The surface this nanobody covers is centred on a helix that offers both greasy and charged side chains, together with neighbouring strands and loops. It belongs to a GNAT family N-acetyltransferase from Acetobacterium, and the sequence may represent just one domain. All structures and binding effects here are model predictions, not experimental findings.

Target: MGDIMETIHEGKNKFYIGADEDDPIAQVNFSLENENKIVIEHVYVSRELREQGIGKILVEKMVDYAREEHKKITSRCSYADEILTKNKEYADIYEQQ

Starting nanobody: QVQLVESGGGLVQAGGSLRLSCAASGRTRSIKAVGWFRQAPGKEREIVGAIITVIDKPYYADSVRGRVTISRDYAQNTVYLQMNSLKPEDTAVYYCAAETYYVLFGIPPEGVYNYWGQGTQVTVSS

The predicted pose of the binder on its target:
Amino acid sequence: MGDIMETIHEGKNKFYIGADEDDPIAQVNFSLENENKIVIEHVYVSRELREQGIGKILVEKMVDYAREEHKKITSRCSYADEILTKNKEYADIYEQQ
Amino acid sequence: QVQLVESGGGLVQAGGSLRLSCAASGRTRSIKAVGWFRQAPGKEREIVGAIITVIDKPYYADSVRGRVTISRDYAQNTVYLQMNSLKPEDTAVYYCAAETYYVLFGIPPEGVYNYWGQGTQVTVSS
């Protein structure tokens, strides 16, 4: 994992890192609340990968996806809420609560 | 579109230091990583290091580890390469490059960078 580059893959209602969608080393799951709003449901990062910022990377991927889809983003995941709240660059797209 | 402009190159004596700047303009929010590369005459271009913007975390090539630092100034959309204990073999044209498609960690490979600066010459004399 150190210097090896990993890419984010698109799965069913999620983005994940790892060779297998069903056994990811990290992922972010989402749903559509309505046609204009994406909800981050959960962020998972394997214990071996924690403290490397991978969760922030996955939340940023969700923001990029929401911008491409012309939608707002909210969250039912406290981890994602904390990231979205702290980064003012997301203020235009993040709908808290 | 992203534009990158390097500055800060010049002539320096061995053992000295230089700070290079990479000023970004345009759609800077799209930048996922900024890499620093160098190319000595007759050599292939090589990575020096990169910074992953979302986590504000730099990564360095083994050949320069311990002698360089990459940092960012968010307000100025500028990435810096601080080089210390310079040696004649550090003589090269230094380039910054930006990657805007993939959210990654580690040092992104040269082929994924889609915007490049013009380069700035660093010459280290003995």

Residues are numbered sequentially along each chain, without an antibody numbering scheme. Each variant is built on the parent, meaning the best design so far, and compared with it. The model cannot place the starting nanobody on the target with confidence.

## Variant 1: two loops at once

V54I/V103R/P109I, when placed in the parent, shifts predicted binding unfavorably. The mutations enlarge a CDR2 side chain and, in CDR3, add a charge and remove a proline. Neither design docks reliably, so no contact explains the loss, and no single mutation can be blamed.

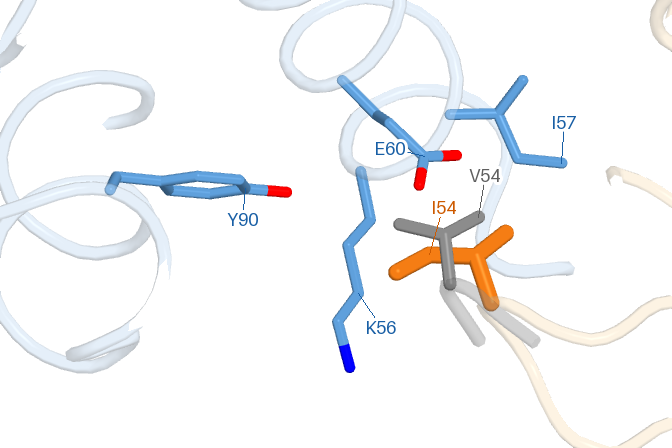
V54I near target Lys56, Ile57, Glu60 and Tyr90, with the old side chain gray, the new one orange and target residues blue. Each close-up shows one of several predicted models, with close polar atoms joined by dashes; a bond that most other predictions lack is treated as absent in the text.

## Variant 2: lysine to arginine

For K32R, the computed verdict is a loss. This CDR1 swap keeps the positive charge but spreads it over a larger, flatter group. With the binding mode still unsettled, the cause is unclear.

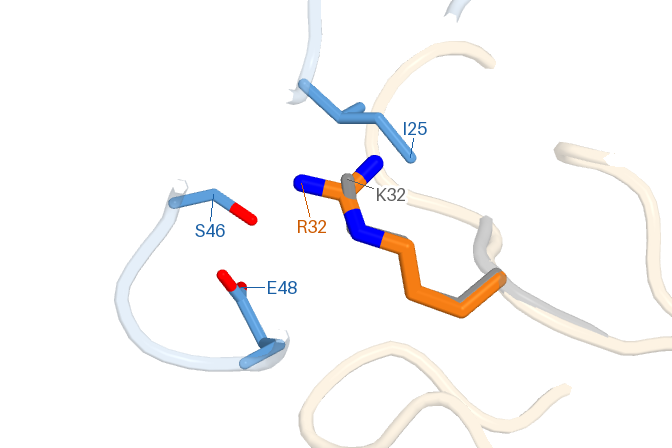
K32R near target Ile25, Ser46 and Glu48, with the old binder overlaid on the new pose.

## Variant 3: an acid in CDR2

I55E versus the parent: the predicted advantage goes to the parent. A hydrophobic side chain becomes a charged one, which is costly to bury, but there is no dependable structure to show whether that matters here.

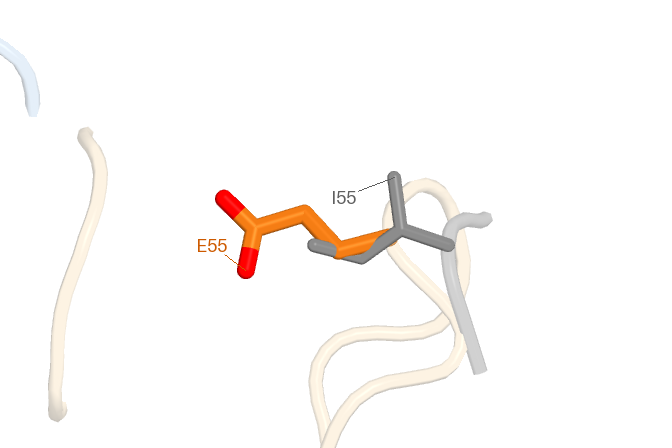
I55E, with the old binder overlaid on the new pose and no target residue close enough to draw.

## Variant 4: two glutamines and a tyrosine

Putting R29Q/I55Y/P109Q into the parent weakens predicted binding. CDR1 loses a charge, CDR2 gains an aromatic ring and CDR3 loses a proline. Docking remains uncertain, and the three effects cannot be separated.

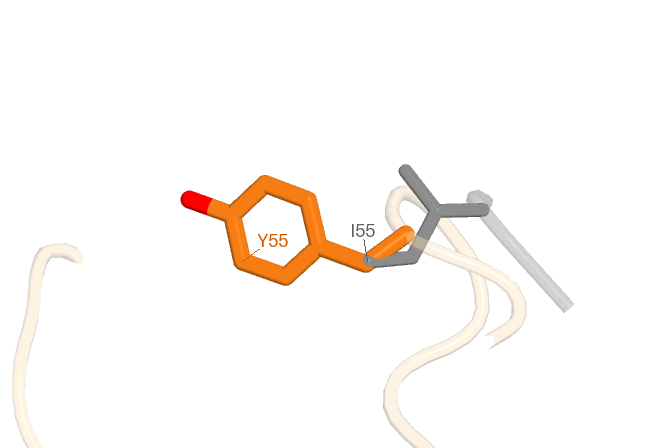
I55Y, with the old binder overlaid on the new pose and no target residue within drawing range.

## Variant 5: position 52

I52Q comes out as a predicted gain and becomes the parent. The nanobody now settles into a defined position, yet its new Gln52 makes no consistent contact with the target. The benefit is presumably indirect: a polar side chain here may help CDR2 present its neighbouring hydrophobic residues.

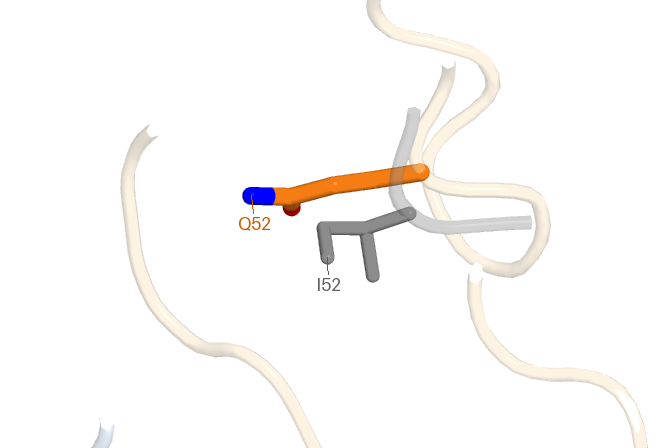
I52Q, with no target residue near enough to be shown.

## Variant 6: isoleucine to threonine

Between I55T and the parent, the prediction strongly favors the parent. The binder's Ile55 rests against target Gly53, and with threonine the model loses its hold on the complex. Glycine has no side chain, so it leaves backbone exposed for a partner to cover. Threonine may be too short and polar for that job.

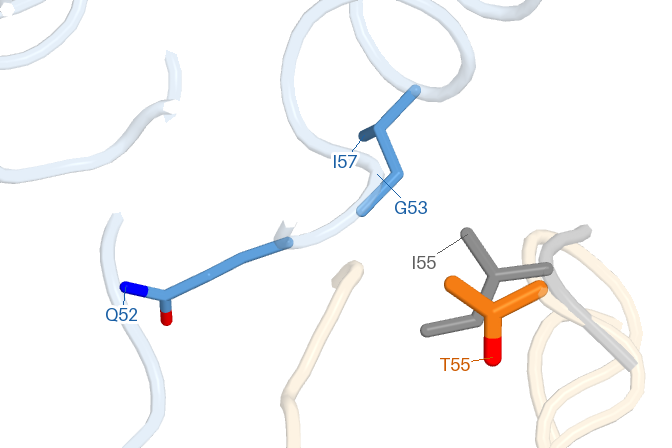
I55T beside target Gln52, Gly53 and Ile57, with the variant overlaid on the parent's pose.

## Variant 7: valine to leucine

Introducing V54L sharply worsens predicted binding. The binder's Val54 nestles against Lys56, Ile57 and Glu60 on the target helix, whereas the leucine variant has no reliable placement. Both residues are hydrophobic, which suggests that this spot selects for valine's compact shape as well.

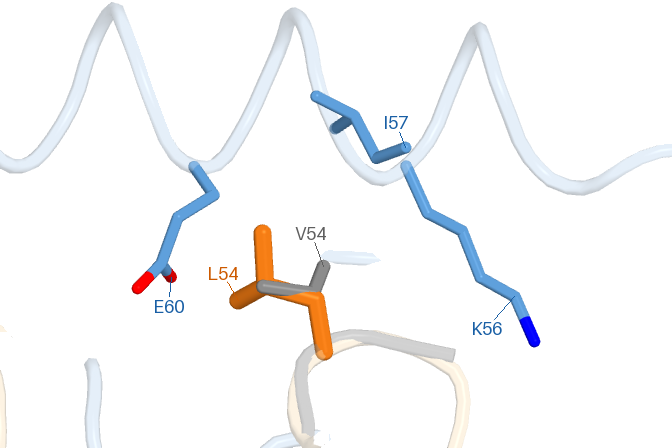
V54L against target Lys56, Ile57 and Glu60, with the variant overlaid on the parent's pose.

## Variant 8: a mutation in each CDR

The computed verdict on R29E/I55T/G106A is a large loss. In the parent, binder Arg29 forms a salt bridge with target Asp92 and lies against target Arg67 despite their like charges. Binder Ile55 covers target Gly53, and binder Gly106 only grazes target Asp3.

The variant no longer docks convincingly. Reversing the charge at position 29 could repel Asp92, but I55T was already very damaging alone, so we learn little about the other two mutations.

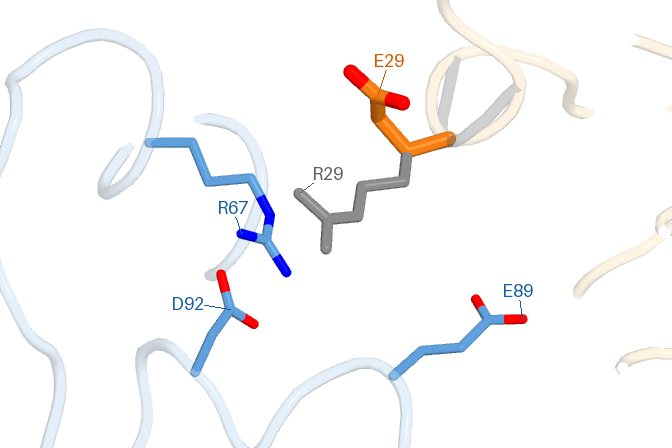
R29E near target Arg67, Glu89 and Asp92, with the variant overlaid on the parent's pose.

## Variant 9: tyrosine to phenylalanine

Y102F versus the parent: a wide predicted advantage to the parent. In CDR3, Tyr102 contacts target Ile8, Ile57 and Lys61 and hydrogen bonds to Asp64. Phenylalanine keeps the ring and drops only the hydroxyl, yet the complex becomes uncertain. That points to the hydrogen bond as an important anchor.

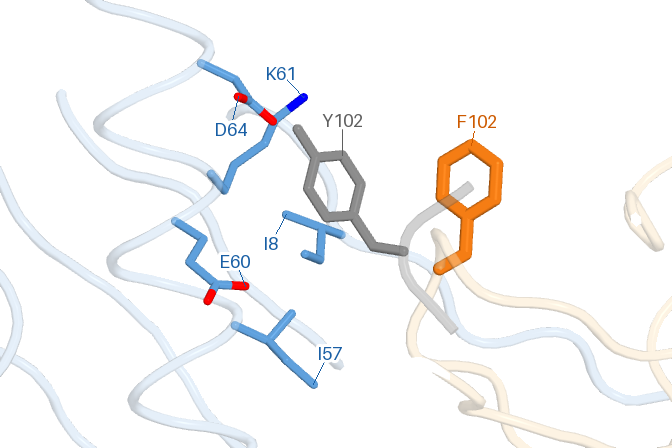
Y102F among target Ile8, Ile57, Glu60, Lys61 and Asp64.

## Variant 10: positions 54, 55 and 109

In the parent, V54E/I55S/P109I shifts predicted binding far in the unfavorable direction. Binder Val54 and Ile55 had covered the target from Gly53 to Glu60, while Pro109 merely brushed target Met5. No trustworthy binding mode remains. Making the CDR2 pair polar, with a new acid near target Glu60, is a plausible cause, though the mutations are not isolated.

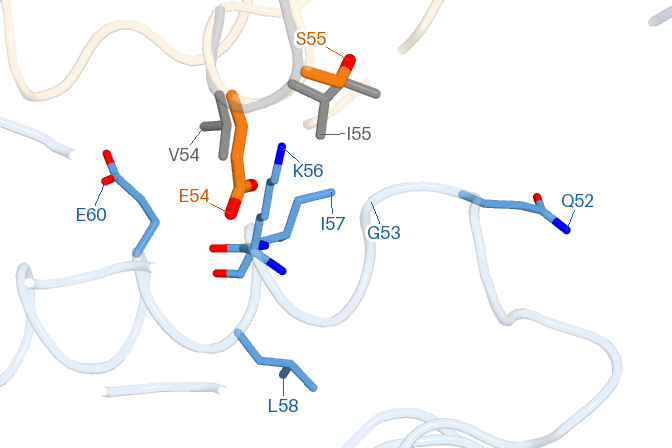
V54E and I55S near target Gln52, Gly53, Lys56, Ile57 and Glu60, with the variant overlaid on the parent's pose.

## Variant 11: a proline in CDR3

V112P registers as a predicted gain and is carried forward. The binder's Val112 leaned on target Met5. Proline gives up that contact, as does binder Val103. Meanwhile, target Glu60 picks up packing from binder Lys32 and Tyr102 and a hydrogen bond from Thr53. Proline restricts the backbone, so it may hold CDR3 in a shape that seats the nanobody better.

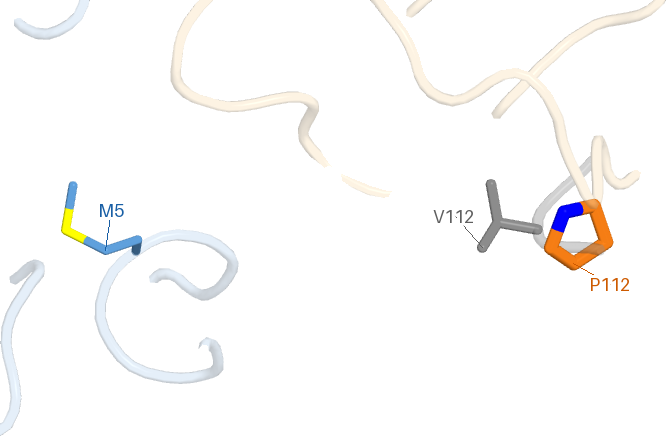
V112P next to target Met5.

## Variant 12: phenylalanine to leucine

Comparing F105L with the parent, the model prefers the parent by a long way. CDR3's Phe105 sits against target Met5, Leu49 and Ile54, an entirely hydrophobic group. With leucine, the docking becomes unreliable. A smaller branched side chain probably cannot span this patch as the broad ring does.

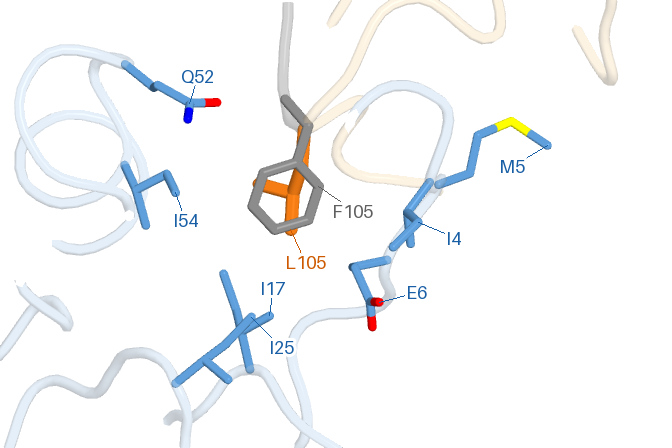
F105L with surrounding target residues, including Met5, Glu6, Ile17, Ile25 and Ile54.

## Variant 13: a threonine and two prolines

Adding T53L/P58T/P109L shifts predicted binding favorably, making this the new parent. Binder Thr53 loses its hydrogen bond to target Glu60, and none of the three new side chains touches the target consistently. Nor did the two prolines, in CDR2 and CDR3.

Elsewhere, binder Ile55 trades target Ile57 for Lys56, and binder Lys32 and Tyr102 stop packing against Glu60. These contacts do not explain the gain, and no one mutation can take the credit. They do suggest that the Thr53 hydrogen bond is dispensable.

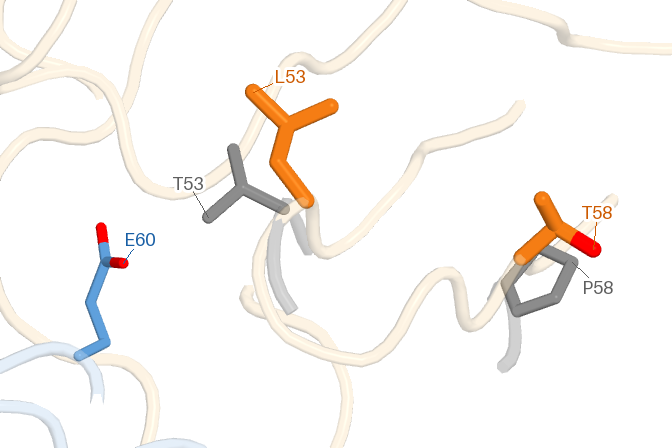
T53L and P58T, shown with target Glu60.

## Variant 14: glutamate to isoleucine

For E99I, the computed verdict is a large gain, and the mutation is kept. CDR3's Glu99 only skimmed target Met5, and isoleucine has no lasting target contact. However, binder Phe105 now reaches target Ile17 and binder Ile55 regains Ile57, while Val54 lets go of Lys56.

Removing an acid may ease repulsion from an acid-rich target, or isoleucine may support the CDR3 loop from within. Either way, the effect appears indirect.

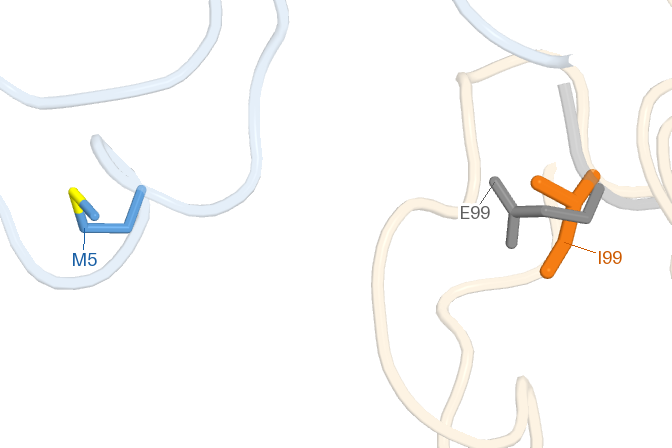
E99I near target Met5.

## Variant 15: a serine and two aspartates

V54S/L104D/F105D versus the parent: the parent is far ahead in predicted binding. Binder Val54 had touched target Ile57 and Glu60. Leu104 had covered Glu6, Thr7, Ile17 and Ile57, and Phe105 had covered Met5, Glu6, Ile17, Leu49 and Ile54.

The model can no longer place the variant with confidence. Aspartates are poor partners for a greasy patch bordered by target Glu6, and serine offers little packing surface, but their individual costs are unknown.

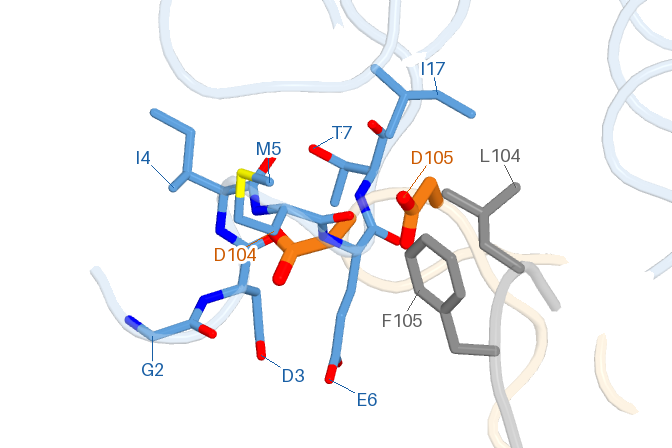
L104D and F105D near target Met5, Glu6, Thr7 and Ile17, with the variant overlaid on the parent's pose.

## Variant 16: position 32 revisited

K32R, when placed in the current parent, shifts predicted binding very unfavorably. The binder's Lys32 forms salt bridges with target Glu60 and Asp64. Arginine keeps both and also presses against Glu60. Binder Val54 gains target Lys56 and Tyr102 gains Glu60, while Ile55 loses Ile57.

The bulkier group may nudge the interface out of its best fit, but the contacts alone do not account for so large a loss. The parent stands.

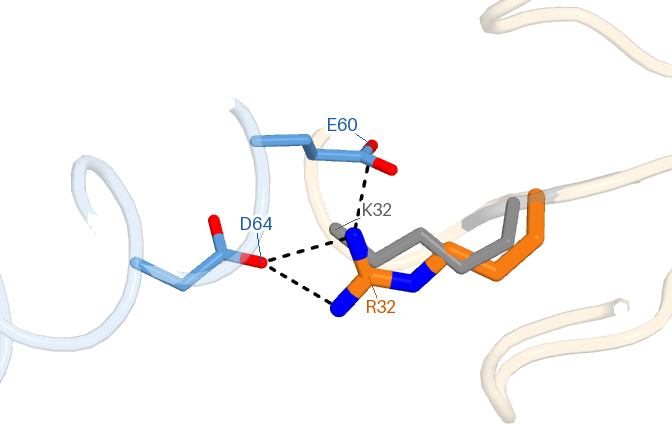
K32R facing target Glu60 and Asp64.

## The best design

The best design is variant 14, which carries I52Q/T53L/P58T/E99I/P109L/V112P. Its predicted binding is far better than the starting nanobody's, and its interface is modelled with confidence.

Final nanobody: QVQLVESGGGLVQAGGSLRLSCAASGRTRSIKAVGWFRQAPGKEREIVGAIQLVIDKTYYADSVRGRVTISRDYAQNTVYLQMNSLKPEDTAVYYCAAITYYVLFGIPLEGPYNYWGQGTQVTVSS

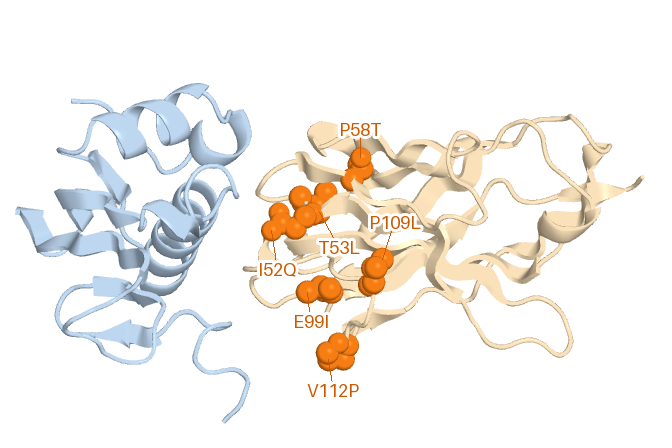
The final complex, with the target pale blue, the binder pale orange and side chains that differ from the start as orange spheres.

## What this target wants

The predictions favor a hydrophobic core of closely fitted side chains. In CDR3, that means Leu104 and the ring of Phe105 over the patch around target Met5, Ile17, Leu49, Ile54 and Ile57. In CDR2, it means compact Val54 against target Ile57 and Glu60, and Ile55 over Gly53, Lys56 and Ile57.

Around that core, they favor polar partners for the target's acids. Binder Tyr102 hydrogen bonds to Asp64, Lys32 bridges Glu60 and Asp64, and Arg29 pairs with Asp92. Framework Arg72 and Tyr74 meet target Glu89, although neither was varied.

The predictions argue against polar or acidic replacements in the core, and even against conservative swaps such as V54L, Y102F, F105L and K32R. Every retained mutation ends up without a steady target contact. The favored approach is therefore to preserve the contacting side chains and tune the loop residues that support them.